# Redesigning a minibinder for an anti-sigma factor antagonist

Our target is an anti-sigma factor antagonist from Sphingobacteriaceae.

Target sequence: MIEIYKHENYCVLKIGKSEANLELADSLKNAVSATIEKGHIFIIVDFKQVDYVDSTFLAALVSALKEAMKHKGDIAVARLNKHIEHLFRLVRMDKVLMIFPDLPESFTGSFGRNSGGQS

Starting minibinder: MKKLSREEARAIIVDLLEAILEEMFNDKFDRLDGKDAKLFKDLLFLVKNSAPDYLDAEQAEKARKLIPKIRKIRKRRRRR

Every structure and every effect on binding here is a computational prediction, not a measurement.

## E18Q, L21R and E22R

We begin in the binder's first helix with E18Q, L21R and E22R, and predicted affinity decreases. In the starting design, E18 forms a salt bridge with target K66 and a hydrogen bond with target S63, while L21 rests against target L58, A59 and V91. This candidate cannot be placed reliably on the target, so we can only infer the cause: it removes a charge pair and brings arginine to a nonpolar patch.

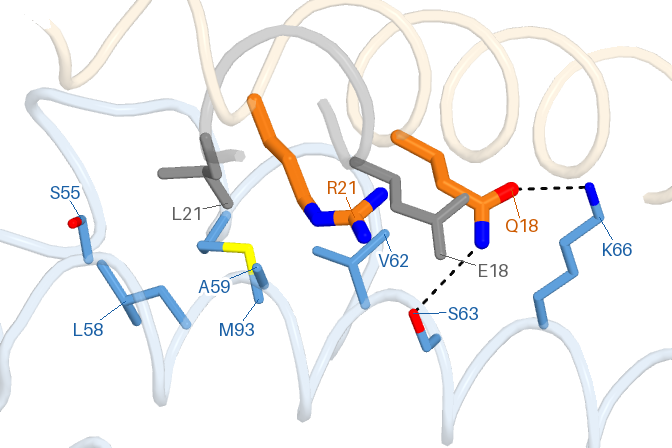
E18Q and L21R, with old side chains in gray, new ones in orange, and target residues including L58, S63 and K66 in blue. The close-ups each come from a single predicted structure, whose polar contacts are dashed; a bond that most other predictions lack is treated as absent in the text.

## R10Y, L17D and F25L

Together, R10Y, L17D and F25L are predicted to weaken binding. Binder R10 ordinarily pairs with target D74, and binder L17 lies against target V62, M93 and V96. The new contacts are uncertain, but tyrosine cannot supply that salt bridge, and burying aspartate among hydrophobic side chains is usually costly.

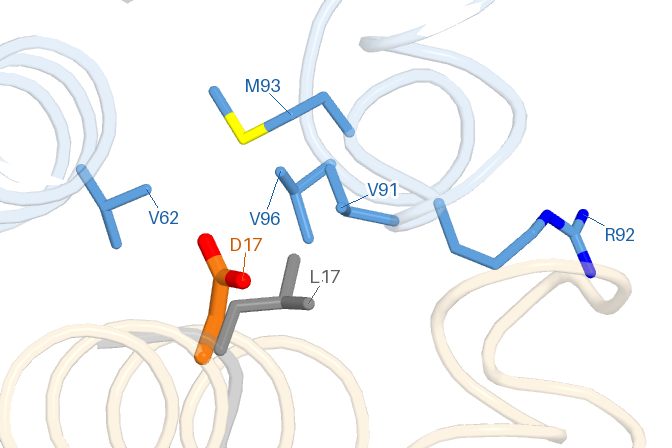
L17D overlaid on the earlier design's pose, with target V62, M93 and V96.

## R10K, I13P and L17V

With R10K, I13P and L17V, the candidate is predicted to bind worse. All three original residues touch target V96, and no dependable arrangement emerges without them. Proline lacks the backbone hydrogen that a helix needs, making it a natural suspect, though we cannot separate it from the milder replacements.

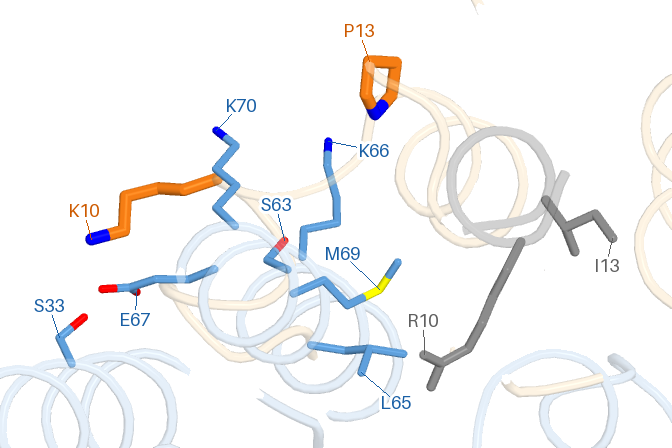
R10K and I13P on the earlier design's pose, with target L65, K66 and M69.

## L17S, E22D, F25M and A51V

Next come L17S, E22D, F25M and A51V, a combination predicted to destabilize the complex. Where this binder would sit is unclear. As with aspartate, serine at binder position 17 puts a small polar group where leucine meets target V62, M93 and V96, so lost hydrophobic packing is a plausible contributor.

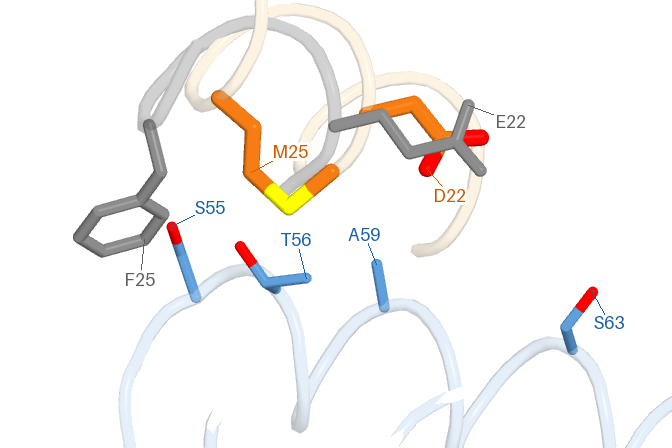
F25M and E22D, with target S55, T56, A59 and S63.

## A11I, D15A and E18I

What about A11I, D15A and E18I? They are predicted to diminish binding, so the starting design remains the current lead. Binder D15 and E18 both form salt bridges with target K66. We have no trustworthy geometry for the candidate, but a greasier helix face probably cannot compensate for leaving that lysine without its acidic partners.

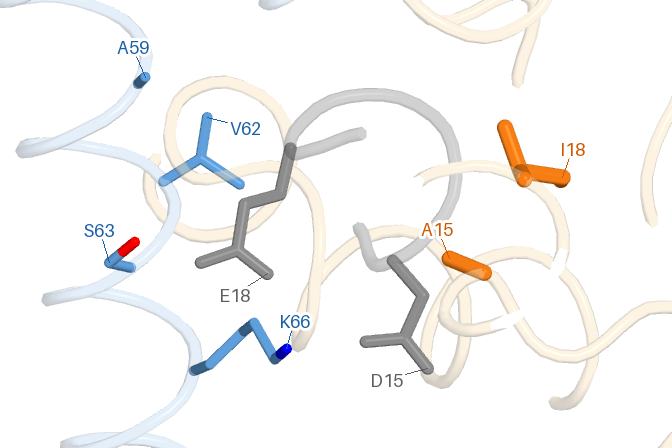
E18I and D15A superimposed on the earlier pose, with target V62, S63 and K66.

## R6Y, D53E, L55M and K69L

Now we try R6Y, D53E, L55M and K69L. Predicted affinity increases, and this becomes the current lead. Near the start of the first helix, R6 has no lasting partner, whereas Y6 reaches target N114. Lengthening binder D53 to glutamate gives up its contact with target F111, and the other two positions stay off the interface.

Elsewhere, binder V14 gains target L65 and binder P52 gains target K95, while binder R10 loses target F111 and binder S50 loses a backbone hydrogen bond to target K95. The new packing may outweigh the losses, but no single replacement can take the credit.

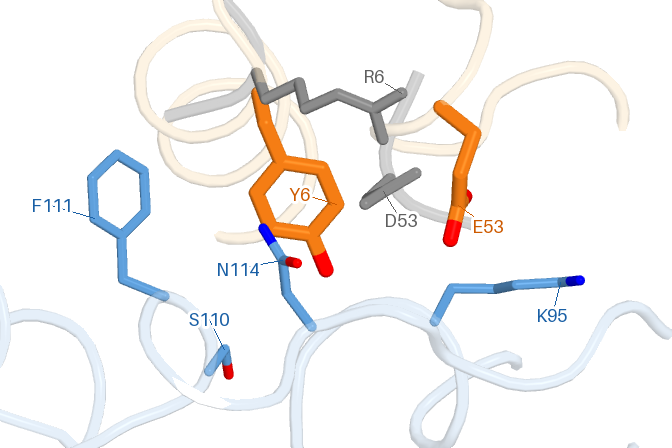
R6Y and D53E, with target K95, F111 and N114.

## E18K, F25L and V47N

Introducing E18K, F25L and V47N is predicted to weaken binding sharply. In the current lead, F25 and V47 only graze the target, while E18 bonds with target S63 and K66. The candidate's placement is unresolved, but the charge reversal seems the likeliest cause, since it would set lysine against lysine.

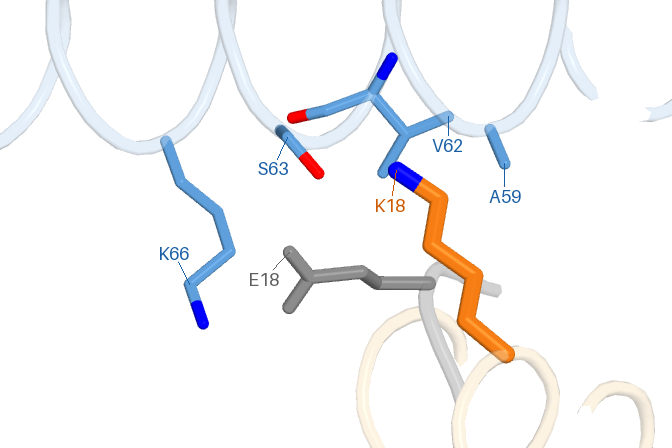
E18K laid over the earlier pose, with target V62, S63 and K66.

## R10Q and F25L

For R10Q with F25L, predicted affinity decreases steeply. Binder R10 leans on target M69, pairs with target D74 and hydrogen-bonds to the backbone of target V96. Glutamine is shorter and neutral. Because binder F25 merely brushes target S55, we suspect the missing arginine, although there is no reliable model of the new complex to check.

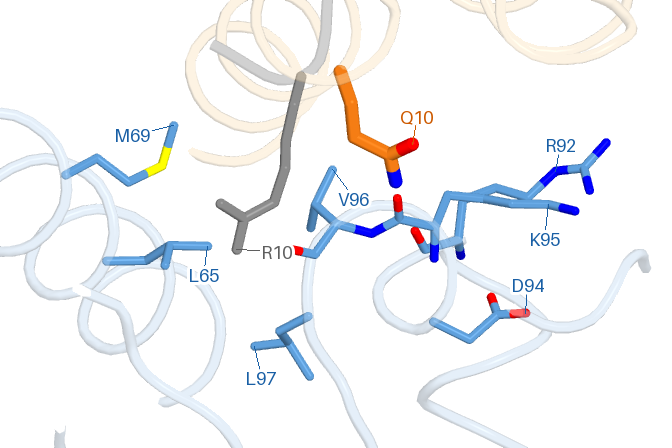
R10Q on the earlier pose, with target L65, M69 and V96.

## D15N, E22R, A51M and P52N

The candidate carrying D15N, E22R, A51M and P52N is predicted to bind worse. Its contacts cannot be assigned with confidence. D15N neutralizes a partner of target K66, and P52N removes a rigid loop residue that rests on target K95. Either could matter, as could the larger side chains at the other two sites.

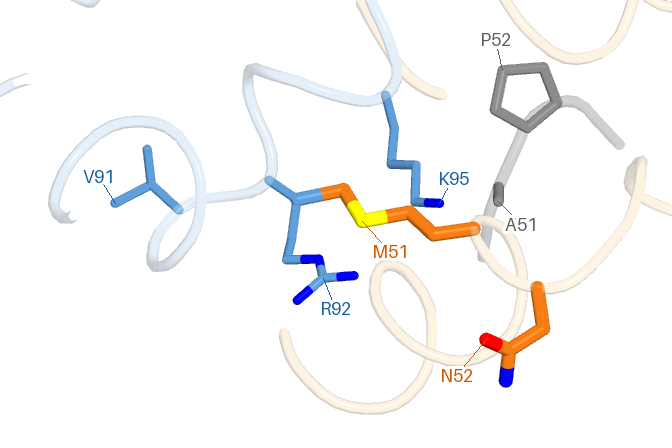
A51M and P52N, with target V91, R92 and K95.

## A19L, F25G and D42G

The replacements A19L, F25G and D42G are predicted to strengthen binding, and we carry all three forward. Binder positions 19 and 42, in the first and second helices, have no persistent target contact before or after. The loop glycine at 25 lightly touches target S55 and T56, so the aromatic ring appears dispensable. Binder S50 also gains a backbone hydrogen bond to target R92, but the contacts do not tell us which replacement helps.

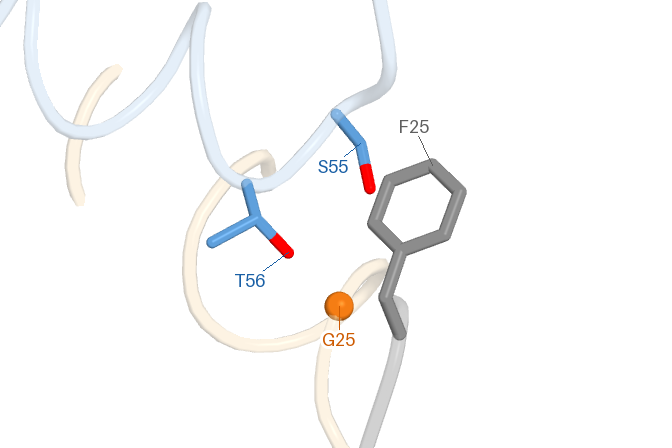
F25G, with target S55 and T56.

## I13M and E22Q

Back in the first helix, I13M and E22Q are predicted to boost binding, and both join the current lead. Binder I13 sits against target V96, whereas M13 only skims target K95 and V96. Binder Q22, like the glutamate before it, just reaches target A59 and S63. These contacts do not explain the gain.

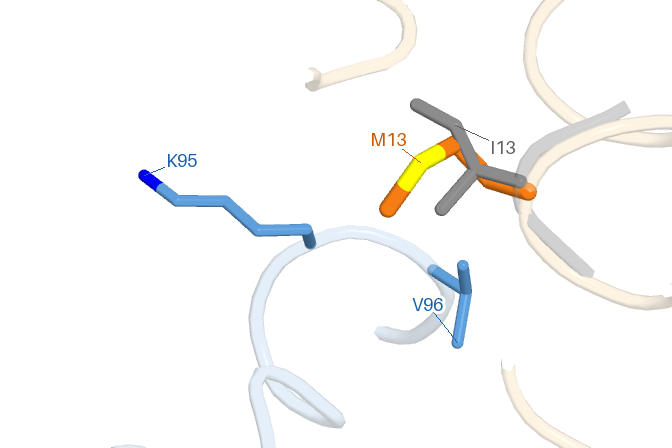
I13M, with target K95 and V96.

## Y6L and R10A

Pairing Y6L with R10A is predicted to destabilize the complex severely. In the current lead, Y6 now lies against target F111, and R10 still holds target D74. The candidate finds no convincing position. Alanine cannot reproduce arginine's reach or charge, which fits the earlier losses at binder position 10, though removing the tyrosine ring may also contribute.

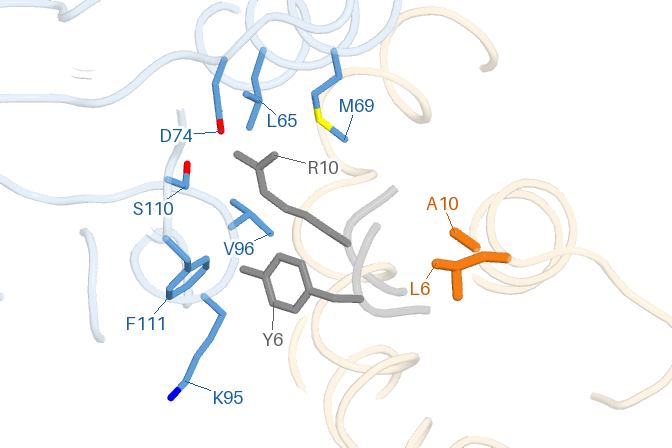
R10A and Y6L overlaid on the earlier pose, with target M69, D74, V96 and F111.

## V14R and R71K

When we make V14R and R71K, predicted affinity decreases. Binder V14 nestles among target L65, K66, M69 and V96. Arginine there trades target V96 for V62, and binder E18 stops packing against target K66. Binder position 71, in the third helix, remains positive and close to that same lysine. A long, charged side chain probably suits position 14 less well than compact valine.

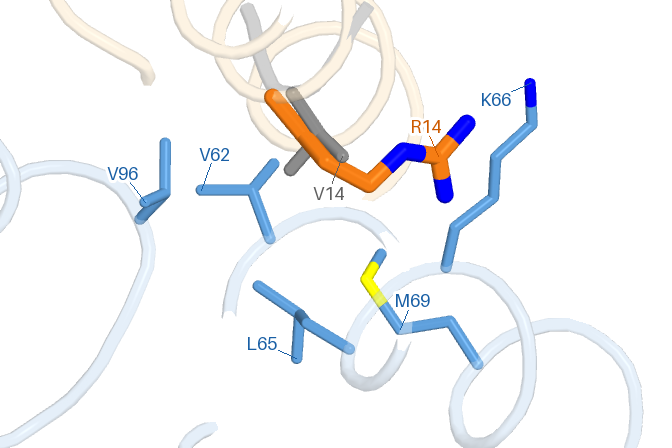
V14R, with target V62, L65, K66, M69 and V96.

## A11I, L21I and P52E

Consider A11I, L21I and P52E: this candidate is predicted to bind far worse. Binder I11 makes fuller contact with target M69, but I21 exchanges target V91 for S55, and E52 retains little of proline's contact with target K95. Binder V47 and S50 also lose their backbone hydrogen bonds to target R92. The binder seems to loosen along this whole stretch of the target, and we cannot assign that to one replacement.

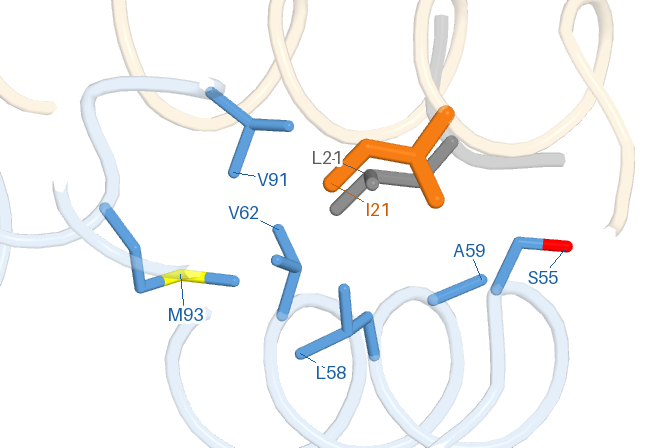
L21I, with target S55, L58, A59 and V91.

## L16M, L21F, D33S and I70A

Combining L16M, L21F, D33S and I70A is predicted to stabilize the complex, and we keep all four. Binder F21 preserves leucine's contacts with target L58, A59 and V91 and adds target V62 and M93, although binder M24 loses its packing against target S55. The other replaced positions make no sustained contact. The ring plausibly fills the hydrophobic patch more completely, but it is never tested alone.

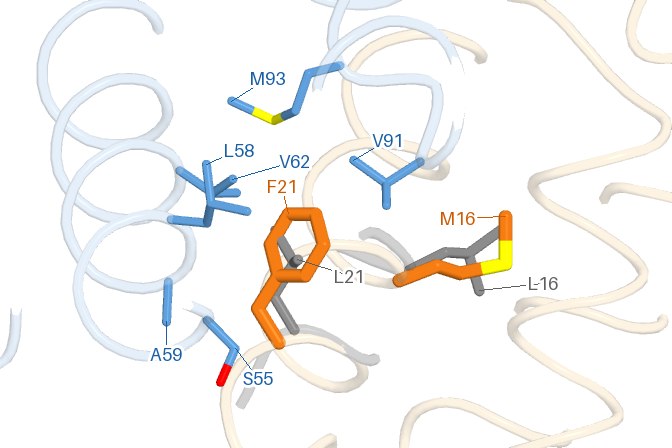
L21F and L16M, with target L58, A59, V62, V91 and M93.

## K3L and M24A

With K3L and M24A, predicted affinity is essentially unchanged, and the current lead stays. Binder position 3 does not engage the target in either form. Binder M24 makes a backbone hydrogen bond with target S55, while alanine only grazes that serine, suggesting that this loop contact contributes little.

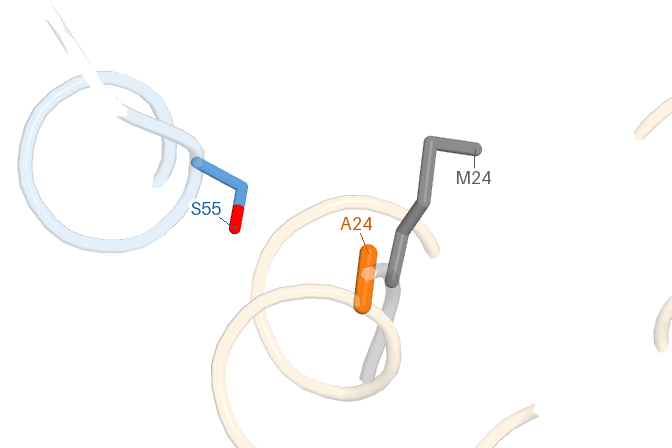
M24A, with target S55.

## K3R, Y6F, V14I and F21W

The set K3R, Y6F, V14I and F21W is predicted to diminish binding greatly. Binder R3 stays clear of the target, F6 keeps target F111, and I14 retains valine's partners while adding target V62. Binder W21, however, loses target V62 and M93 and picks up S55, and the binder shifts on the target. Tryptophan may be too bulky for the patch, although the extra volume at binder position 14 could contribute.

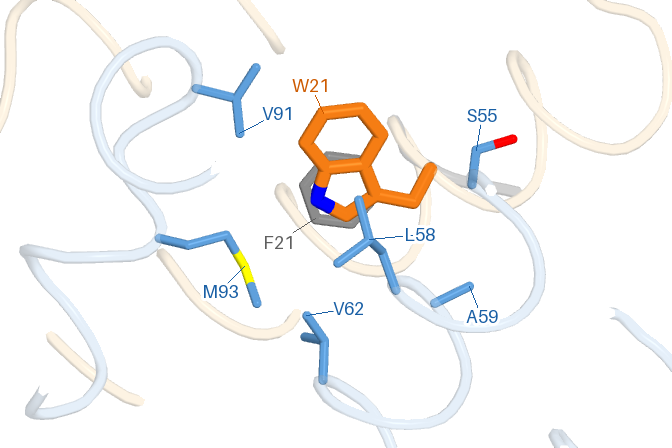
F21W, with target S55, L58, V62, V91 and M93.

## Y6M, L17I and R71I

Turning to Y6M, L17I and R71I, we find that predicted affinity decreases. Binder position 6 moves from target F111 to G112, and I17 keeps target V96 but loses V62. R71I removes a positive charge near target K66, which ought to ease repulsion, yet any benefit appears to be outweighed by the lost packing.

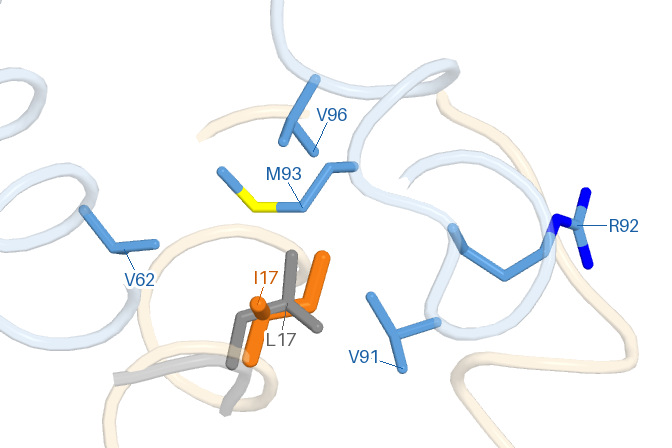
L17I, with target V62, M93 and V96.

## What this target wants from a binder

The best design overall is the candidate that adds L16M, L21F, D33S and I70A. It also inherits R6Y, I13M, A19L, E22Q, F25G, D42G, D53E, L55M and K69L. It is predicted to bind far better than the starting design, and its interface is modelled with confidence.

Final sequence: MKKLSYEEARAIMVDMLELIFQEMGNDKFDRLSGKDAKLFKGLLFLVKNSAPEYMDAEQAEKARKLIPLARKIRKRRRRR

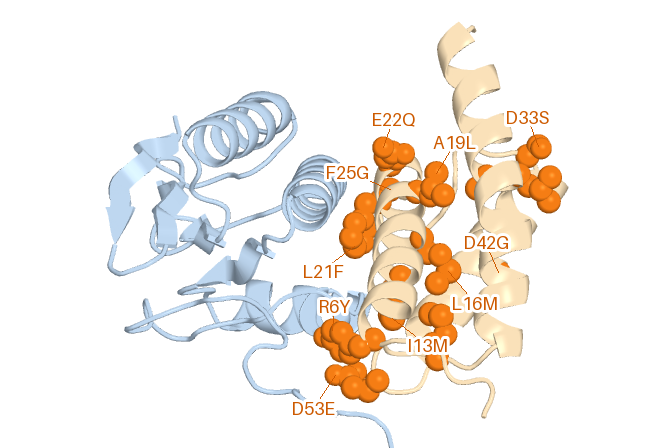
The final complex, with the target in pale blue, the binder in pale orange and side chains that differ from the start as orange spheres.

Because every candidate changes several residues, our lessons about single positions are inferences. The predictions favor a first helix with a closely fitted hydrophobic face: compact valine at 14 against target L65, M69 and V96, leucine at 17 against target V62 and V96, and phenylalanine at 21 across target L58, A59, V62, V91 and M93.

Around that face, they favor complementary charges, with arginine at binder position 10 for target D74 and acidic residues at 15 and 18 for target K66. Binder Y6 adds packing against target F111. Binder V47, S50 and Y54 hydrogen-bond with target R92, while binder A51 and P52 rest on target K95. Binder positions 24 and 25 appear to tolerate small side chains.

The predictions argue against replacing the binder's R10, neutralizing or reversing its acids at 15 and 18, putting proline within its first helix, or bringing polar groups to 14, 17 or 21. Shape seems to matter as well as hydrophobicity: candidates with isoleucine at 17 or 21, or tryptophan at 21, lose nonpolar contacts and are predicted to bind worse.